# Helical minibinder edits against a Streptomyces phosphopantetheine-binding protein

The starting design was a 77-residue minibinder that lay with two helices against a phosphopantetheine-binding protein from Streptomyces.

Target sequence, possibly one domain of the protein: MLSTTPNDELTDRVWPDRFEHIIRKYVPLLPKDKDLPPEAALADLGLDSLGIVSLIIDLEDAFDFAIPDESLTAQTFSTPAGLWAELSSIIDKDGCSPRGETSHGV

Starting design: SSEEIERRKRRIRRALERVERISGVIVPILEEWLREEGGLDEDEIEERVERADEELDEYKEQLKEELEELEEEEEED

Here is the predicted structure of the unmutated complex.
């Protein structure tokens, strides 16, 4: 199955404003008036090792969830689109509530 | 108010858990990252990892201190 959805400019941001605000705190090489490129290397934008730590903390706080250890990899923090894709997957899982949430010993 | 104290205490506990988790996984993340950048030798990579660890320790200390202050307010009641 081929899917042809060419778009990147005016299709709205892939991610919410809160995500972008947090990212911009830790990519000091990105000019304020320039868009955050979805596939740019975050390291090239100035994200460093200390920034990754702070970024994780701010994201978990802003979206009120915990990022699983398996998602905390160098790959996850390579690009903004990749990071948001991983976070979206986590949030989507958390939004689904199975039946009988108290049906067994947790 | 006691409601506000509980809320702040809970946020600090969660932040400590996050920082402690990150401390446990930060080394492999930073090493892969720094190798992908290139231009750094093993000594430079190790130095940056150690600095990140120190910054996390300082942050943990700040959070613990604030939590202790909130616990004192709660205990007085």
């Amino acid at each position: 199955m081929l899917s042809t959805t060419p778009n990147d400019e005016l299709t709205d941001r892939v991610w919410p404003d809160r995500f972008e605000h947090i990212i911009r705190k830790y990519v000091p090489l990105l000019p304020k008036d320039k868009d955050l490129p979805p596939e740019a290397a975050l390291a090239d934008l100035g994200l460093d090792s200390l920034g990754i730590v702070s970024l994780i903390i701010d994201l978990e706080d802003a979206f009120d969830f915990a990022i699983p250890d398996e998602s905390l990899t160098a790959q996850t923090f390579s690009t903004p689109a990749g990071l948001w894709a991983e976070l979206s997957s986590i949030i989507d899982k958390d939004g689904c509530s199975p039946r009988g949430e108290t049906s067994h010993g947790v | 108010s006691s409601e506000e104290i509980e809320r702040r205490k809970r946020r600090i506990r969660r932040a400590l858990e996050r920082v402690e988790r990150i401390s446990g996984v930060i080394v492999p993340i930073l090493e892969e990252w720094l190798r992908e950048e290139g231009g750094l030798d093993e000594d430079e990579i190790e130095e940056r990892v150690e600095r990140a660890d120190e910054e996390l320790d300082e942050y943990k200390e700040q959070l613990k201190e604030e939590l202790e202050e909130l616990e004192e307010e709660e205990e007085e009641d």

All structures and binding changes here were computed, not measured.

The binder's first helix made most of the contacts. Its Arg11, Arg18 and Arg21 formed salt bridges with an acidic patch comprising target Glu60, Asp61 and Asp69. Binder Val19, Ile22, Ile26 and Ile29 covered a largely nonpolar strip including target Val53, Ile56, Ile57 and Leu72, while binder Trp33 nestled near target Phe77. The second helix rested on target Leu50, Val53 and Ile57. This design was the initial lead.

## A15L

A15L was predicted to leave binding about the same. In the first helix, leucine reached target Ile57, which alanine had not steadily touched. However, binder Arg18 lost its salt bridge to target Asp61 and its hydrogen bond to the Glu60 backbone, possibly offsetting the gain.

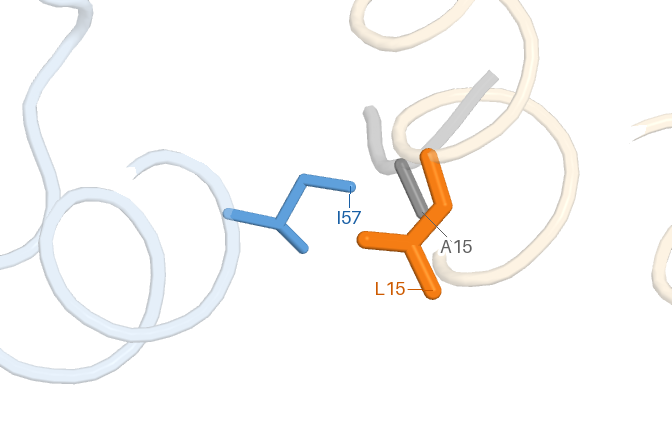
A15L beside target Ile57, with the old side chain gray, the new one orange and target residues blue. In every panel, a dashed line is a polar contact in that particular model; a bond that most other predictions lack is treated as absent in the text.

## R11A/V25I

Together, R11A/V25I made no appreciable difference to predicted binding. Ala11 gave up the salt bridge to target Asp61, while the larger Ile25 settled against target Asp69 and Leu72. The binder shifted, and these first-helix edits may have traded a charge pair for packing.

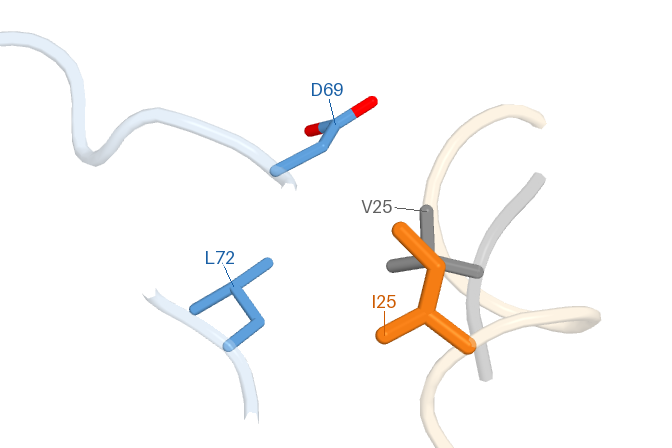
V25I with target Asp69 and Leu72.

## L56F

Predicted binding held level with L56F. On the second helix, leucine had touched target Val53, and the broader ring added Ser49 and Leu50. The binder moved and its Arg18 lost contact with target Glu60, so the bulk seemingly just redistributed contacts.

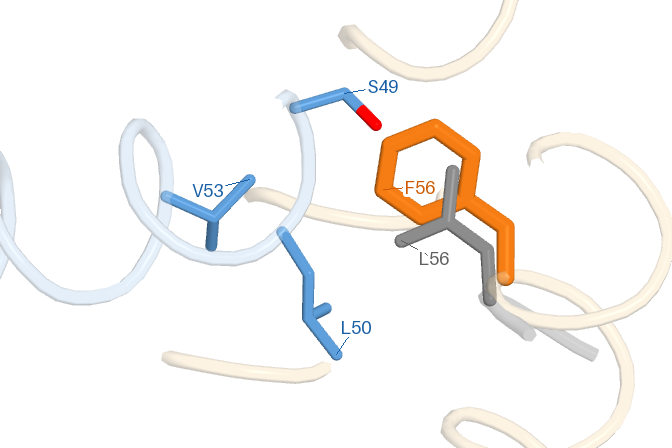
L56F with target Ser49, Leu50 and Val53, the old binder overlaid on the new pose.

## W33R

W33R was predicted neither to improve nor to impair binding. Tryptophan had lain among target Ala43, Leu47, Asp48, Ile52, Ala74 and Phe77, whereas arginine kept only Ile52 and Ala74. The contacts did not explain why this loss was tolerated.

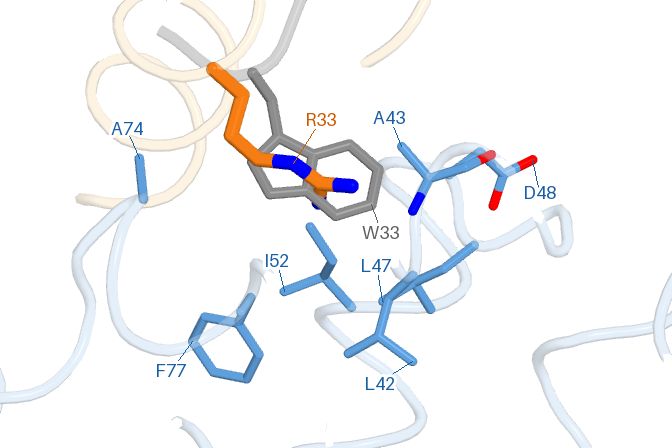
W33R among target Ala43, Leu47, Ile52, Ala74 and Phe77.

## R18H

With R18H, predicted binding stayed much as it was. Histidine gave up arginine's salt bridges to target Glu60 and Asp61, but hydrogen-bonded to Glu60 and leaned on Ile56 in a shifted pose. This position apparently did not need a positive charge.

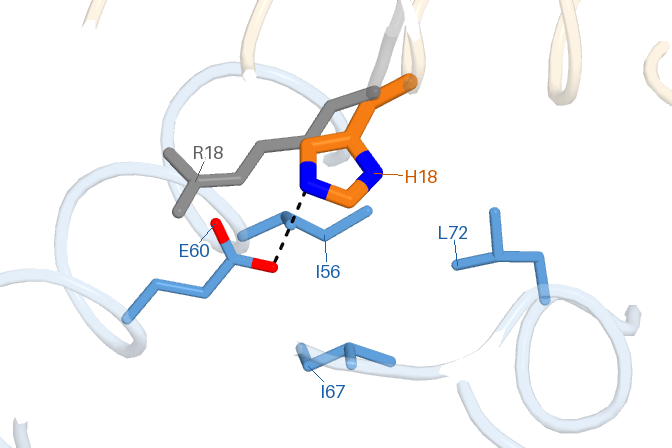
R18H near target Ile56 and Glu60, the old binder overlaid on the new pose.

## R51L

R51L had no evident effect on predicted binding. This second-helix arginine had only grazed target Leu50, and leucine made no lasting contact, probably sitting too far out to matter.

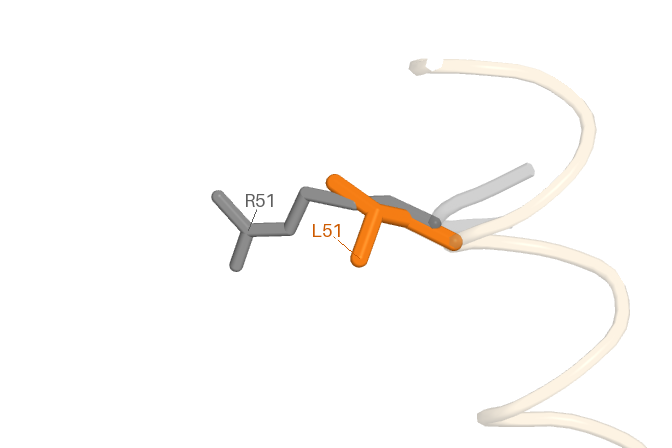
R51L, with no target residue near enough to be drawn.

## E32I

Binding was predicted to be essentially unchanged by E32I. Both side chains touched target Ala74, so the greasier one found no new partner. The pose shifted, exchanging some salt bridges for packing elsewhere.

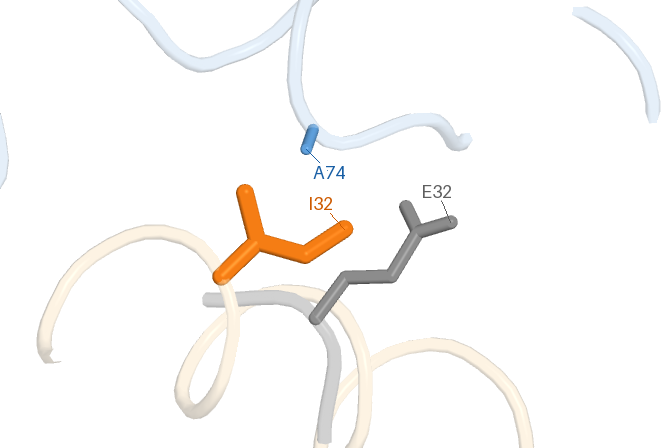
E32I beside target Ala74.

## W33Q

W33Q also left predicted binding about level. Glutamine only brushed target Ala43, Ala74 and Phe77, where tryptophan had fitted closely. The binder moved and its Ile26 gained target Ser49 and Ile52, perhaps compensating. Like W33R, this suggested that the ring was dispensable in the starting design.

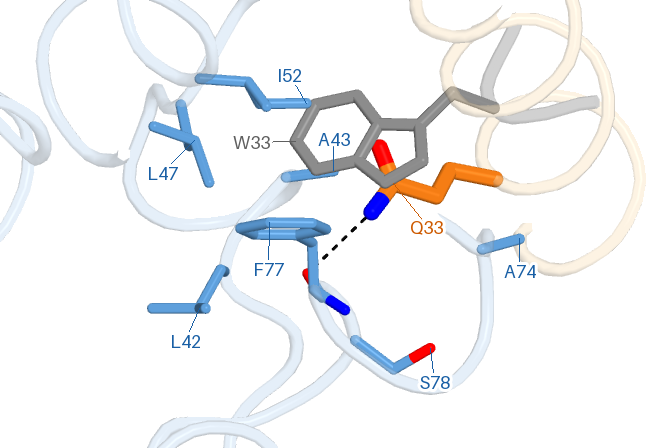
W33Q near target Ala43, Ala74 and Phe77.

## R18T

R18T was predicted to improve binding and became the current lead, the first edit carried forward. Arginine had reached toward target Glu60 and Asp61, whereas threonine lay against Val53, Ile56 and Ile57. The binder shifted, bringing its Ile22 onto target Leu72. Since histidine had brought no gain, the benefit probably came from threonine's compact, partly nonpolar shape rather than simply from removing the charge.

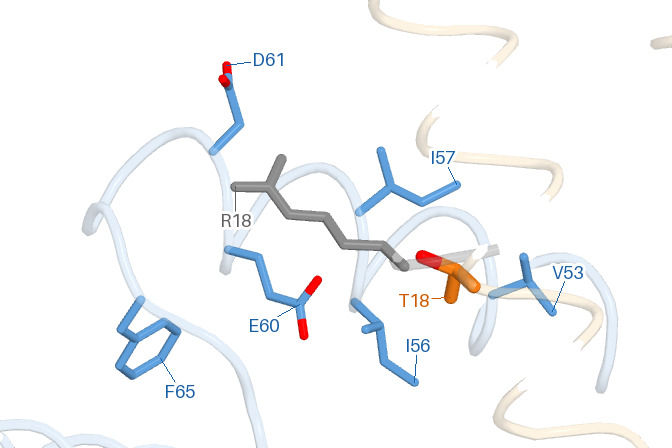
R18T with target Val53, Ile56, Ile57 and Glu60.

## L30M

Against the current lead, L30M produced no clear change in predicted binding. Leucine had only skimmed target Ser49 in this pose, and methionine pressed on it more fully. Extra contact with a small polar residue seemingly offered little, and leucine stayed.

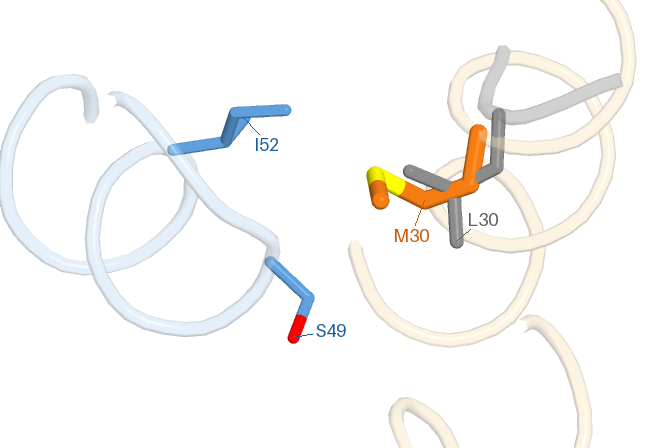
L30M near target Ser49 and Ile52.

## I29L

I29L was predicted to improve binding and was retained. Isoleucine had touched target Thr73 and Ala74, while leucine kept Thr73 and reached Leu72 and Phe77. Branching farther from the backbone likely let it fit these larger hydrophobic partners. Binder Thr18 also gained a hydrogen bond to target Glu60.

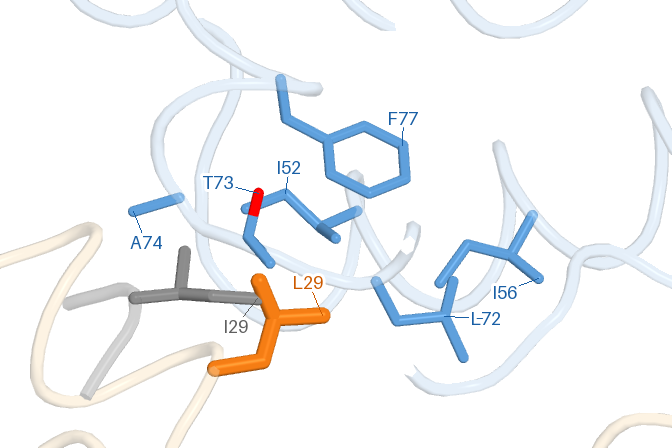
I29L among target Leu72, Thr73, Ala74 and Phe77.

## A15L/Y59M

The pair A15L/Y59M improved predicted binding, and both edits entered the current lead. Ala15 had scarcely reached target Ile57, whereas Leu15 rested against Asp61. On the second helix, flexible methionine kept tyrosine's contact with target Ile57. A15L alone had been neutral, but in a different background, so neither edit could be given the credit.

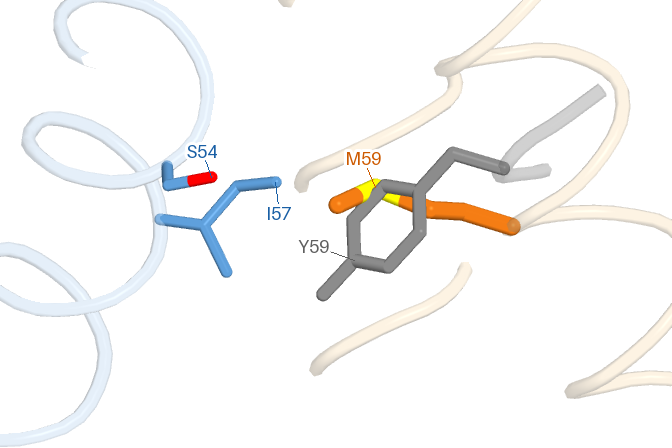
Y59M beside target Ser54 and Ile57.

## R21N

R21N was predicted to impair binding severely and was dropped. Arginine had formed a salt bridge with target Glu60 and lain against Ala66, while asparagine merely brushed Asp69. The shorter, neutral side chain probably lacked both the reach and the charge for this acidic patch.

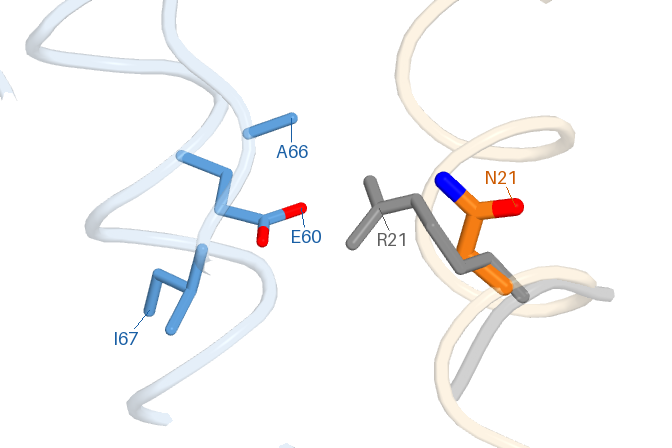
R21N with target Glu60, Ala66 and Ile67.

## L30A

Predicted binding fell sharply with L30A, which was not kept. In the current lead, leucine sat against target Ser49 and Ile52, but alanine hardly reached Ser49. Binder Trp33 also lost its packing and backbone hydrogen bond with target Phe77. Given methionine's earlier tolerance, this site appeared to need nonpolar bulk.

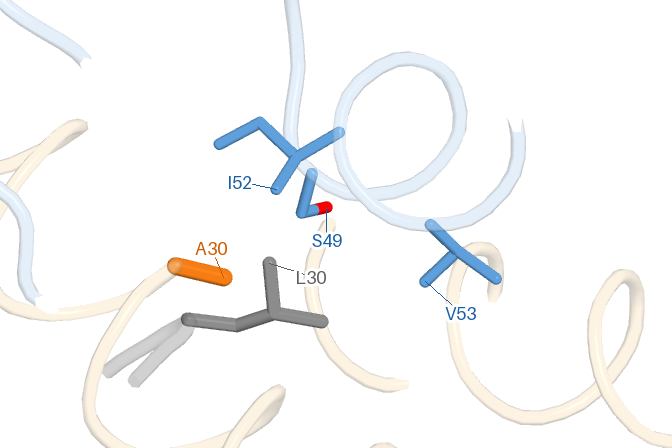
L30A with target Ser49, Ile52 and Val53.

## I22D/L30I

I22D/L30I was predicted to impair binding greatly, leaving the current lead in place. Ile22 had covered target Ile56, whereas aspartate lost that contact and put negative charge near target Glu60 and Asp69. Ile30 kept target Ser49 but lost Ile52. Repulsion and poorer packing were both plausible causes, and the pairing did not separate them.

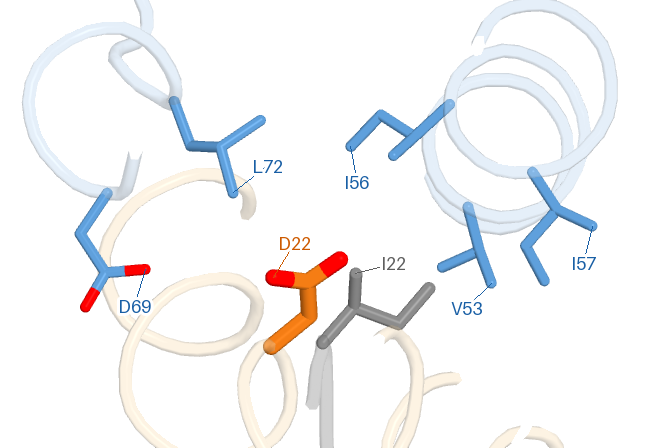
I22D among target Ile56, Ile57, Asp69 and Leu72.

## E37M/R48D

Binding was predicted to improve with E37M/R48D, and both edits were kept. Near the end of the first helix, methionine preserved glutamate's contact with target Ala43, offering it an uncharged partner. On the second helix, binder Asp48 hydrogen-bonded to target Ser49, which arginine had only grazed. Either edit or both could have helped.

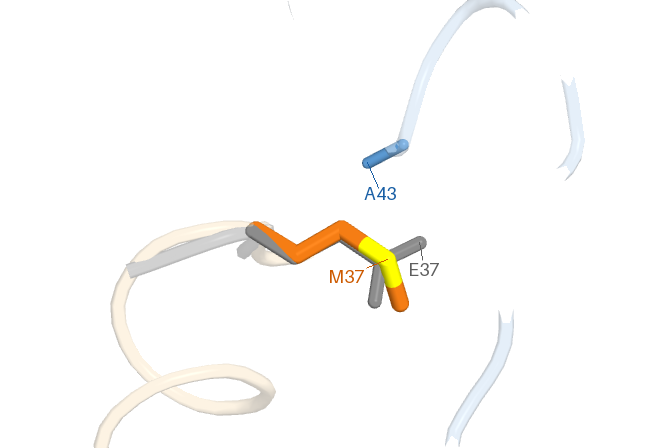
E37M beside target Ala43.

## The final design

The best design carried A15L/R18T/I29L/E37M/R48D/Y59M. It was predicted to bind far better than the start, with a confidently modelled interface.

Final sequence: SSEEIERRKRRIRRLLETVERISGVIVPLLEEWLREMGGLDEDEIEEDVERADEELDEMKEQLKEELEELEEEEEED

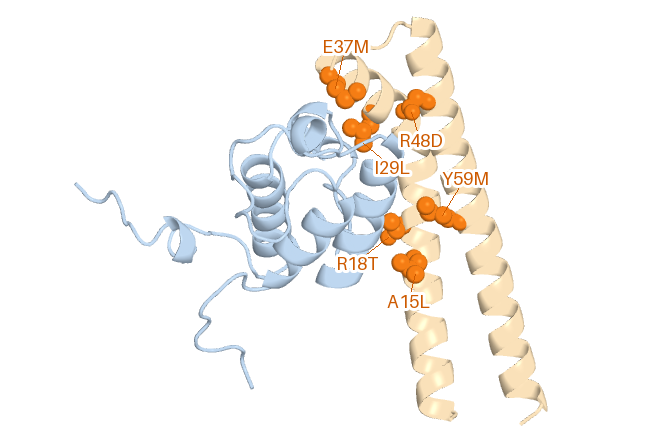
The final complex, with the target pale blue, the binder pale orange and side chains that differ from the start as orange spheres.

## What this target wants

The predictions favored a helix laying nonpolar side chains along the target's hydrophobic strip. Binder Val19, Ile22 and Ile26 covered target Ile57, Ile56 and Val53, respectively. Compact threonine was preferred at binder position 18, where it could both touch target Ile57 and hydrogen-bond to Glu60. Leucine suited position 29, facing target Leu72 and Phe77, and position 30 called for leucine-like bulk near target Ser49 and Ile52.

At the acidic patch, the predictions favored long, positive Arg21 paired with target Glu60. Binder Arg11 and Arg14 added salt bridges nearby, though neither was tested alone. Leu15 with Met59, and Met37 with binder Asp48, were supported only as pairs. Trp33 made broad contact, but replacing it in the starting design cost nothing evident, and greasier residues at binder positions 32 and 51 or a larger one at 56 gained nothing.

The predictions argued against a short, neutral residue at binder position 21, against shrinking position 30 and, less certainly, against an acid at position 22.